Scientist: This site mixes small nonpolar side chains and exposed backbone with a few polar groups, so a binder must fit shallow surfaces without leaving buried polar atoms unpaired. The target is NAD(P)H-quinone oxidoreductase subunit I, and the binder is an antibody Fv, with each chain numbered sequentially.

The target sequence is: MRGVNELAEVRVFGEKCKSCGLCVAVCPRQVLAIGDKANSRGYYTVVAADQENCAGCALCGLMCPDIALEVYKES

The starting design is: VH: QVQLVQSGAEVAKPGTSVKLSCKASGYTFDLSAIQWVKQRPGQGLEWIGTIAVLFGVAGYAQKFQGKATLTADKSSKTVYMHLSSLASEDSAVYYCARYDLRPYPKPEYWGQGTSVTVSS VL: DIVMTQSHLSMSTSLGDPVSITCKASQDIGKFVAWYQQKPGQSPRRLIYSLSRRDIGVPDRFTGSGAGTDFTFTISSVQAEDLAVYYCQQHDSLPVTFGGGTKLEIK

Colleague: All structures and binding outcomes here come from a model, not from measurement. Each trial is compared with the incumbent, the best design so far.

Scientist: The first trial combines heavy T50A, heavy L101V and light R53K. What do the original residues touch?

Colleague: Heavy Leu101 packs against target Gly21, Val24, Ala25 and Ile34, sharing a backbone hydrogen bond with Ile34. Heavy Thr50 grazes target Leu22 and Ala25, and light Arg53 grazes target Asp50. Predicted binding is weaker, with no reliable pose. Valine may be too short, but the mutations cannot be separated.

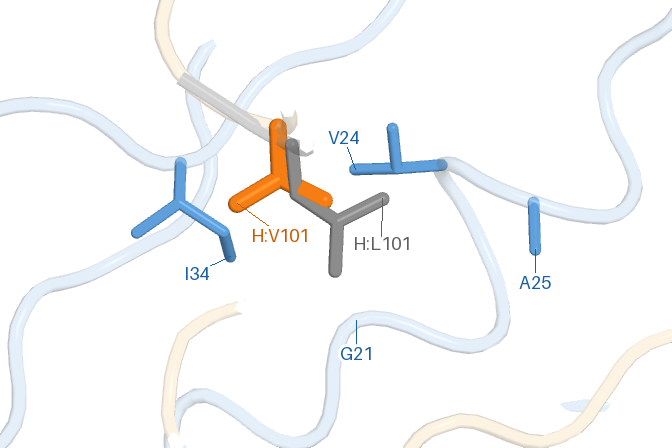
Heavy L101V beside target Gly21, Val24, Ala25 and Ile34, with the old side chain gray, the new one orange and the target blue. In every panel, a dashed line is a polar contact in that particular model; the text counts only contacts that most of the models share.

Scientist: What about heavy Y99R?

Colleague: Tyr99 rests on target Ala25 and hydrogen-bonds to its backbone. Predicted binding is essentially unchanged, so the incumbent stays. Arginine bonds to the backbone of target Val24 and packs against Gln30, apparently an even trade.

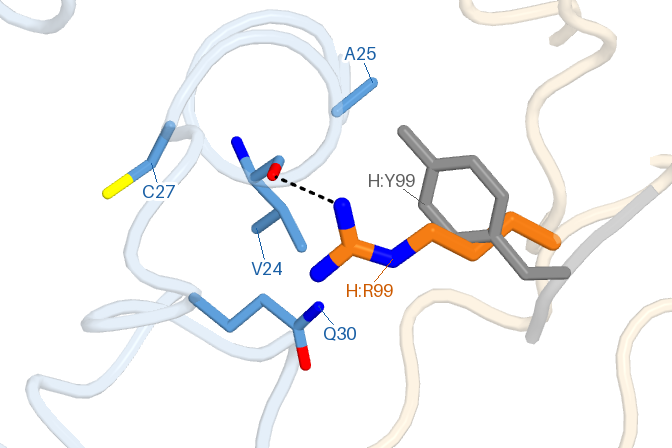
Heavy Y99R near target Val24, Ala25 and Gln30.

Scientist: And heavy L31F, heavy P103L and light Y49F together?

Colleague: The original residues pack against target Ile34, Ala33 and Gln30, respectively. Computed binding goes up, and all three mutations carry forward. Phe31 keeps its contact, while Phe49 only brushes Gln30. Leu103 adds target Gly35, Val47 and a backbone hydrogen bond with Ile34. Unlike proline, leucine has a backbone NH to donate, which may help, though its contribution is not isolated.

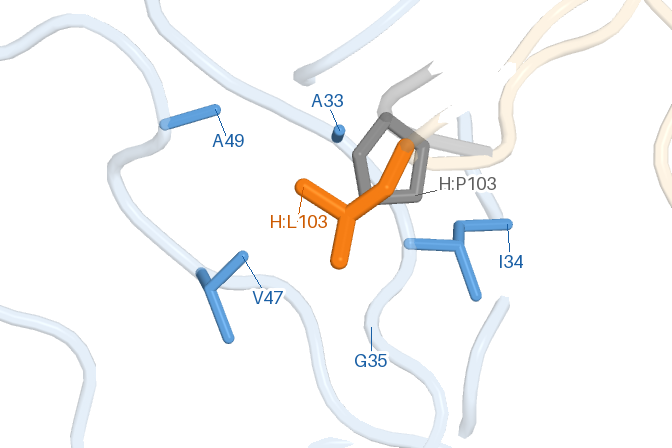
Heavy P103L near target Ala33, Ile34, Gly35 and Val47.

Scientist: How does heavy L101N fare?

Colleague: Leu101 covers target Gly21, Val24, Ala25 and Ile34. Predicted binding is reduced, and the model finds no convincing pose. Asparagine's amide probably lacks partners on this nonpolar patch.

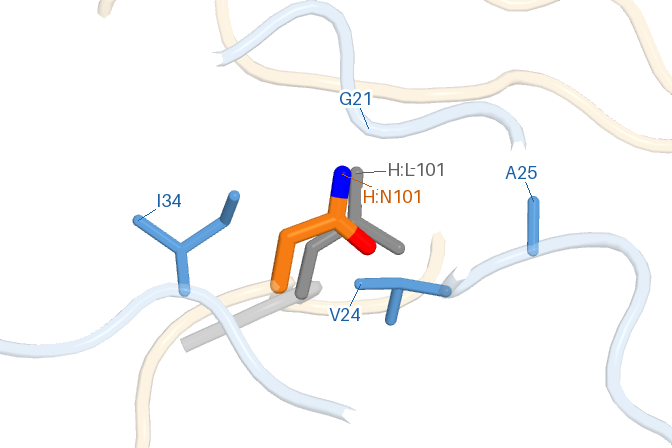
Heavy L101N near target Gly21, Val24, Ala25 and Ile34.

Scientist: And heavy L101Y, on that same patch?

Colleague: It is inferior by the score. Tyrosine keeps the backbone bond but loses target Gly21, and heavy Phe31, Val57 and Leu103 each lose a contact. The ring seems to shift the fit, despite new light-chain bonds to target Arg2 and Asp50.

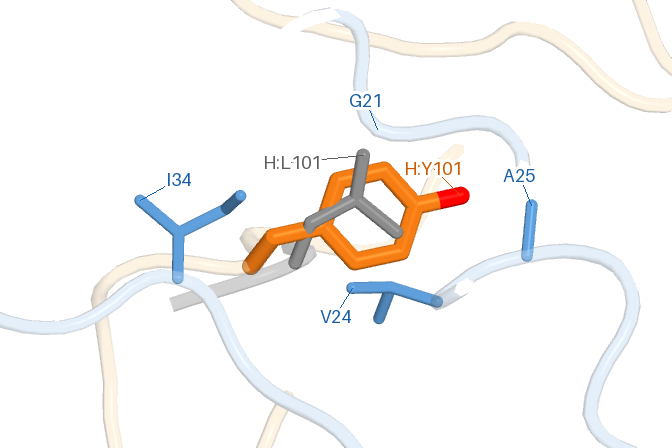
Heavy L101Y near target Gly21, Val24, Ala25 and Ile34.

Scientist: What does heavy Y99R do in the current incumbent?

Colleague: Tyr99 still bonds to the backbone of target Ala25. Predicted binding is stronger, and the mutation is kept. Arginine only skims target Val24, Ala25 and Gln30, but heavy Thr50 now packs against Ala25. The contacts explain little, though the earlier tie suggests that the surrounding residues matter.

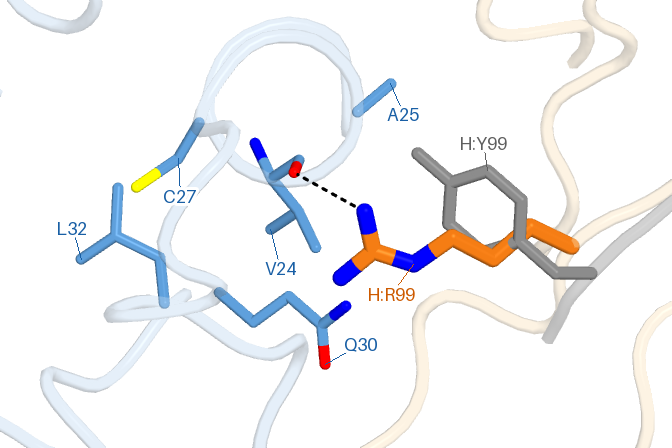
Heavy Y99R near target Val24, Ala25, Gln30 and Leu32.

Scientist: What about light H91Y?

Colleague: His91 hydrogen-bonds to the backbone of target Pro28. Computed binding goes down. Tyrosine packs against Pro28 without that bond, a loss apparently not offset by heavy Arg99 settling against target Gln30.

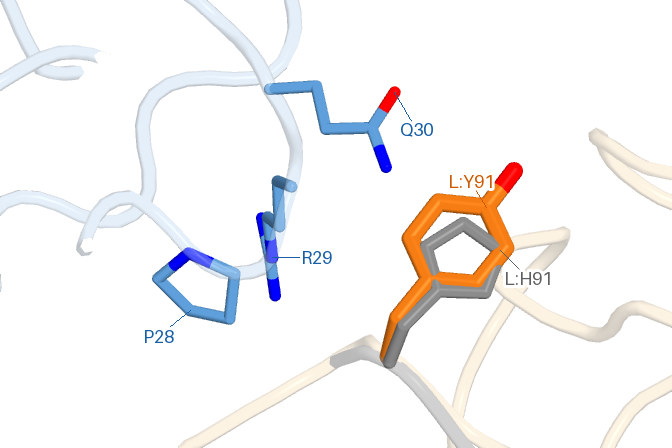
Light H91Y near target Pro28, Arg29 and Gln30.

Scientist: Suppose the light chain takes G30W, F32V and L94K.

Colleague: Gly30 grazes target Met1, Phe32 lies against target Arg29 and Asn53, and Leu94 against target Val26, Pro28 and Leu59. Predicted binding is much weaker, without a dependable pose. Losing the ring, putting charge on a nonpolar patch or adding tryptophan's bulk could each contribute.

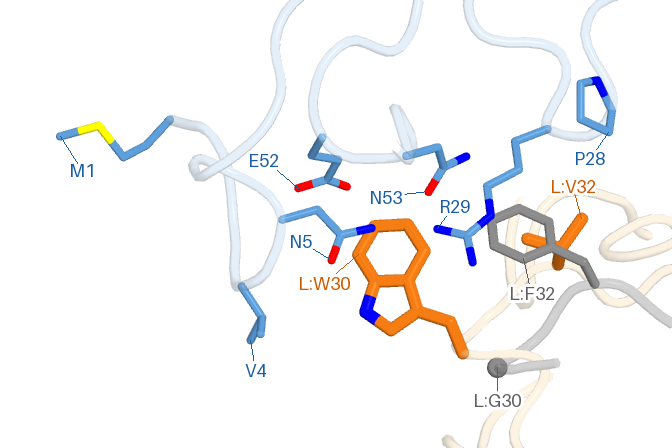
Light F32V and G30W near target Met1, Pro28, Arg29 and Asn53.

Scientist: And heavy A58P with light S93T?

Colleague: Ala58 just reaches target Leu22 and Met63, and Ser93 just reaches target Pro28. Predicted binding is improved, so both join the incumbent. The contacts stay equally faint and offer no explanation, though proline might stiffen its loop.

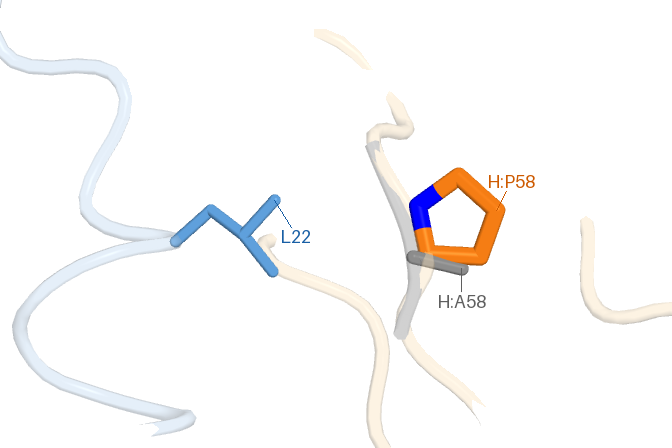
Heavy A58P near target Leu22.

Scientist: What follows from heavy A52S, heavy G59F and light G30E?

Colleague: Ala52 packs against target Gly21 and Leu22. Gly59 skims target Leu22 and Met63, and Gly30 skims target Arg2. Computed binding holds about level, and the incumbent stands. Ser52 bonds to the backbone of target Cys20, Phe59 covers target Leu22, Ala25 and Val26, and Glu30 forms a salt bridge with target Arg29. Contacts lost by heavy Thr50, Val57 and Leu103 may cancel those gains.

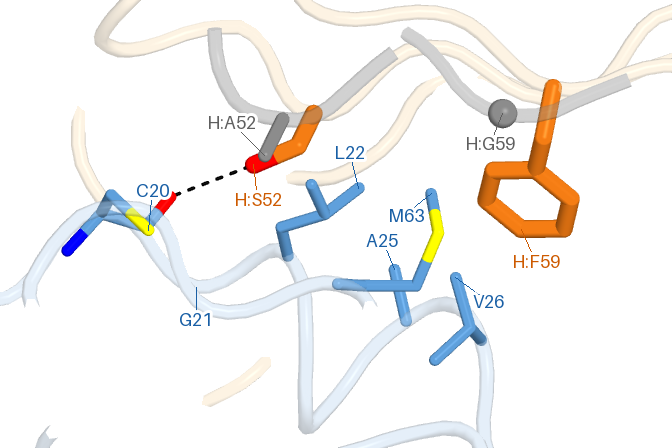
Heavy A52S and G59F near target Cys20, Leu22, Ala25 and Val26.

Scientist: How about light F32I with light T93F?

Colleague: Phe32 packs against target Arg29 and Asn53, while Thr93 brushes target Pro28. Predicted binding is sharply reduced, and no trustworthy pose emerges. Isoleucine may be a poor substitute for a flat ring against arginine, or Phe93 may crowd the interface.

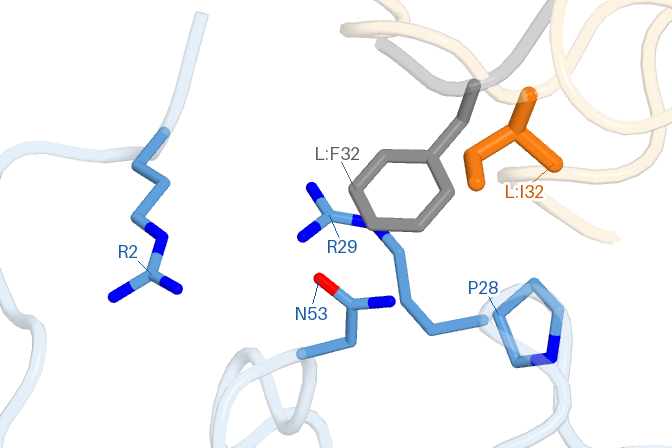
Light F32I near target Pro28, Arg29 and Asn53.

Scientist: And heavy F31I alone?

Colleague: Phe31 here touches target Ile34 and Tyr44. Predicted binding is weaker. Isoleucine makes no lasting contact, probably because it branches near the backbone and lacks the reach of phenylalanine or the original leucine.

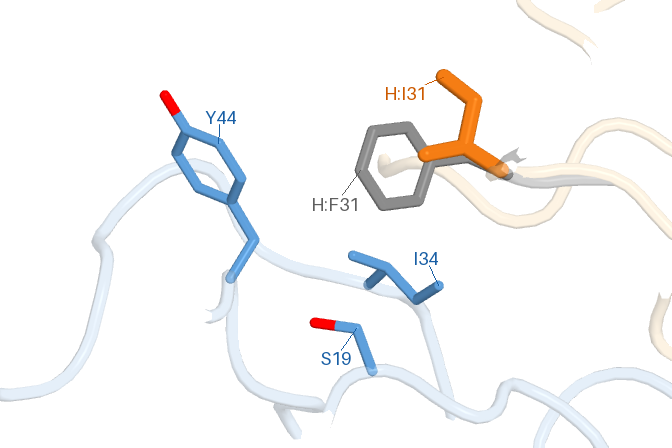
Heavy F31I near target Ile34 and Tyr44.

Scientist: Take heavy G59A, heavy L101W and light T93N.

Colleague: Gly59 grazes target Leu22 and Met63, Thr93 grazes target Pro28, and Leu101 fills its nonpolar patch. The combination is far inferior by the score. Ala59 and Asn93 remain marginal, while Trp101 loses target Ala25. Heavy Leu54 gains target Cys20, but the three neighboring contacts lost with Tyr101 disappear again, suggesting excess bulk without isolating it.

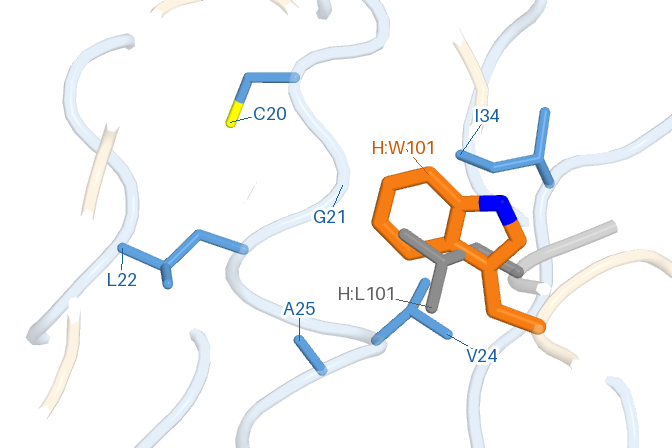
Heavy L101W near target Gly21, Val24, Ala25 and Ile34.

Scientist: What does heavy V57A do?

Colleague: Val57 sits against target Cys20 and Leu22. Computed binding goes up, and the mutation is retained. Alanine keeps only Leu22, so added contact cannot explain this. Perhaps the smaller side chain relieves crowding.

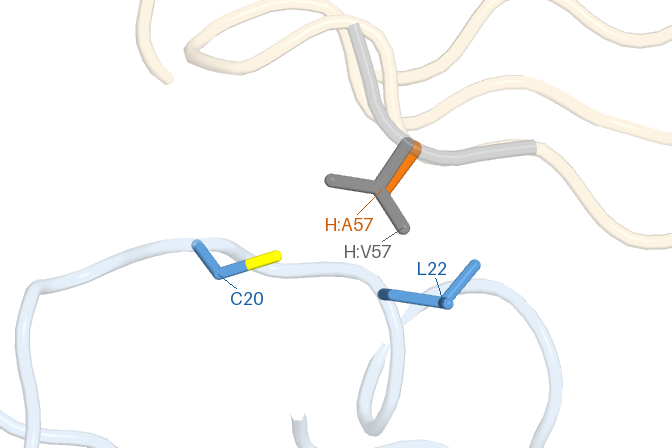
Heavy V57A near target Cys20 and Leu22.

Scientist: And heavy F31Y, heavy A33M and light F32N?

Colleague: Phe31 packs against target Ile34, Ala33 brushes target Ala25, and Phe32 meets target Arg29 and Asn53. Predicted binding is reduced. Tyr31 keeps Ile34, Met33 presses on Ala25, and Asn32 keeps Arg29 while hydrogen-bonding to Asn53. Light Lys31 and Asp92 gain contacts, but heavy Thr50 and Ala52 lose their packing, possibly displaced by methionine.

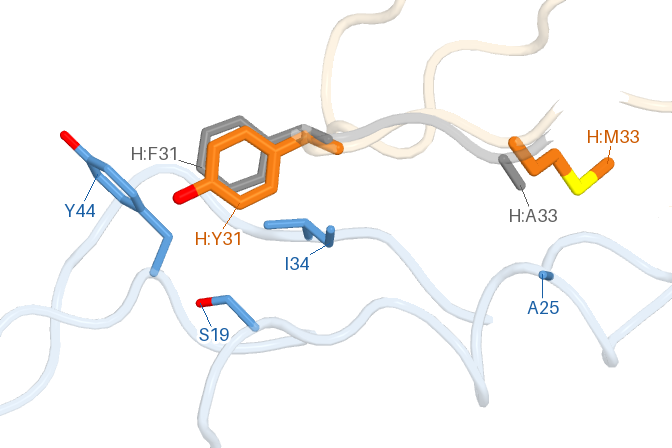
Heavy F31Y and A33M near target Ala25, Ile34 and Tyr44.

Scientist: What about light H91F with light L94I?

Colleague: His91 hydrogen-bonds to the backbone at target Pro28 and Arg29, and Leu94 covers target Val26, Pro28 and Leu59. Computed binding goes down steeply. Phe91 merely packs against Pro28, and Ile94 loses Val26. The missing bonds echo H91Y, though either mutation could contribute.

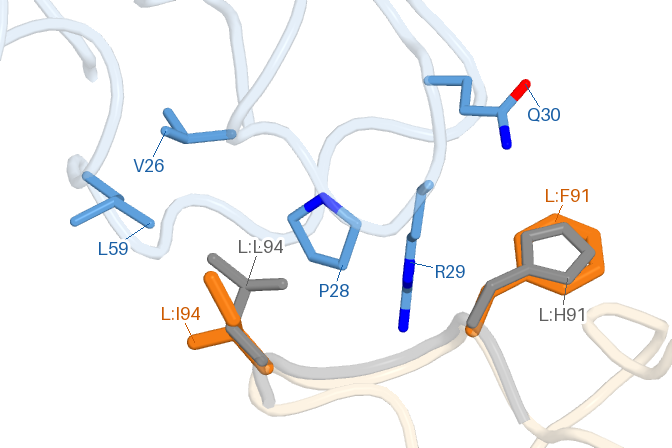
Light L94I and H91F near target Val26, Pro28, Arg29 and Leu59.

Scientist: And heavy F31I, heavy L54H and light F32Y?

Colleague: Phe31 rests on target Ile34, Leu54 on target Ser19, and Phe32 on target Arg29 and Asn53. Predicted binding is far weaker. Tyr32 keeps its contacts and adds a hydrogen bond to Asn53, but Ile31 again disengages and His54 only skims target Lys18, Ser19 and Cys20. Lost heavy-chain packing is a plausible cause.

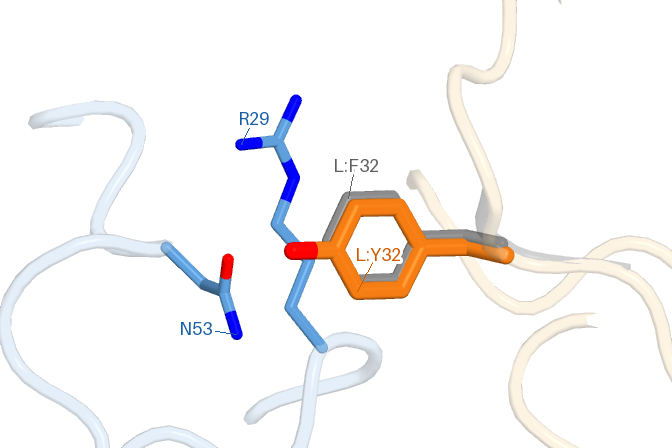
Light F32Y near target Arg29 and Asn53.

Scientist: Which design comes out best overall?

Colleague: The one carrying heavy L31F, V57A, A58P, Y99R and P103L with light Y49F and S93T. Its predicted binding is much stronger than the starting design's, and its interface is modelled with confidence.

Its sequence is: VH: QVQLVQSGAEVAKPGTSVKLSCKASGYTFDFSAIQWVKQRPGQGLEWIGTIAVLFGAPGYAQKFQGKATLTADKSSKTVYMHLSSLASEDSAVYYCARRDLRLYPKPEYWGQGTSVTVSS VL: DIVMTQSHLSMSTSLGDPVSITCKASQDIGKFVAWYQQKPGQSPRRLIFSLSRRDIGVPDRFTGSGAGTDFTFTISSVQAEDLAVYYCQQHDTLPVTFGGGTKLEIK

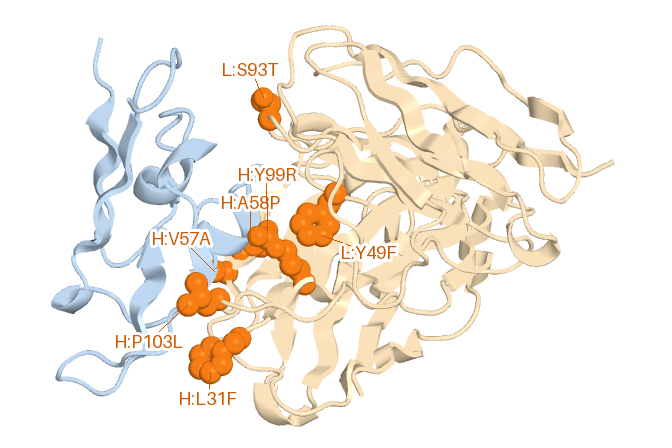
The whole final complex, with the target pale blue, the binder pale orange and the side chains that differ from the start as orange spheres.

Scientist: So what does this target want from a binder?

Colleague: The predictions favor leucine at heavy 101, fitted against target Gly21, Val24, Ala25 and Ile34, with heavy Leu103 alongside and both bonding to the Ile34 backbone. They favor phenylalanine at heavy 31, a small residue at heavy 57 and, in this setting, arginine at heavy 99, which bonds to the backbone of target Val24 in the final model. Heavy Ala52, Leu54 and Phe55 cover target Lys18 through Leu22.

On the light chain, they favor His91 bonding to the target backbone and Asp92 pairing with target Arg29. Phe32 against that arginine and Leu94 on target Val26, Pro28 and Leu59 also look worth keeping, though neither is mutated alone.

They disfavor a polar amide or large ring at heavy 101, isoleucine at heavy 31, rings that lose the hydrogen bond at light 91, and new contacts gained at the expense of existing packing.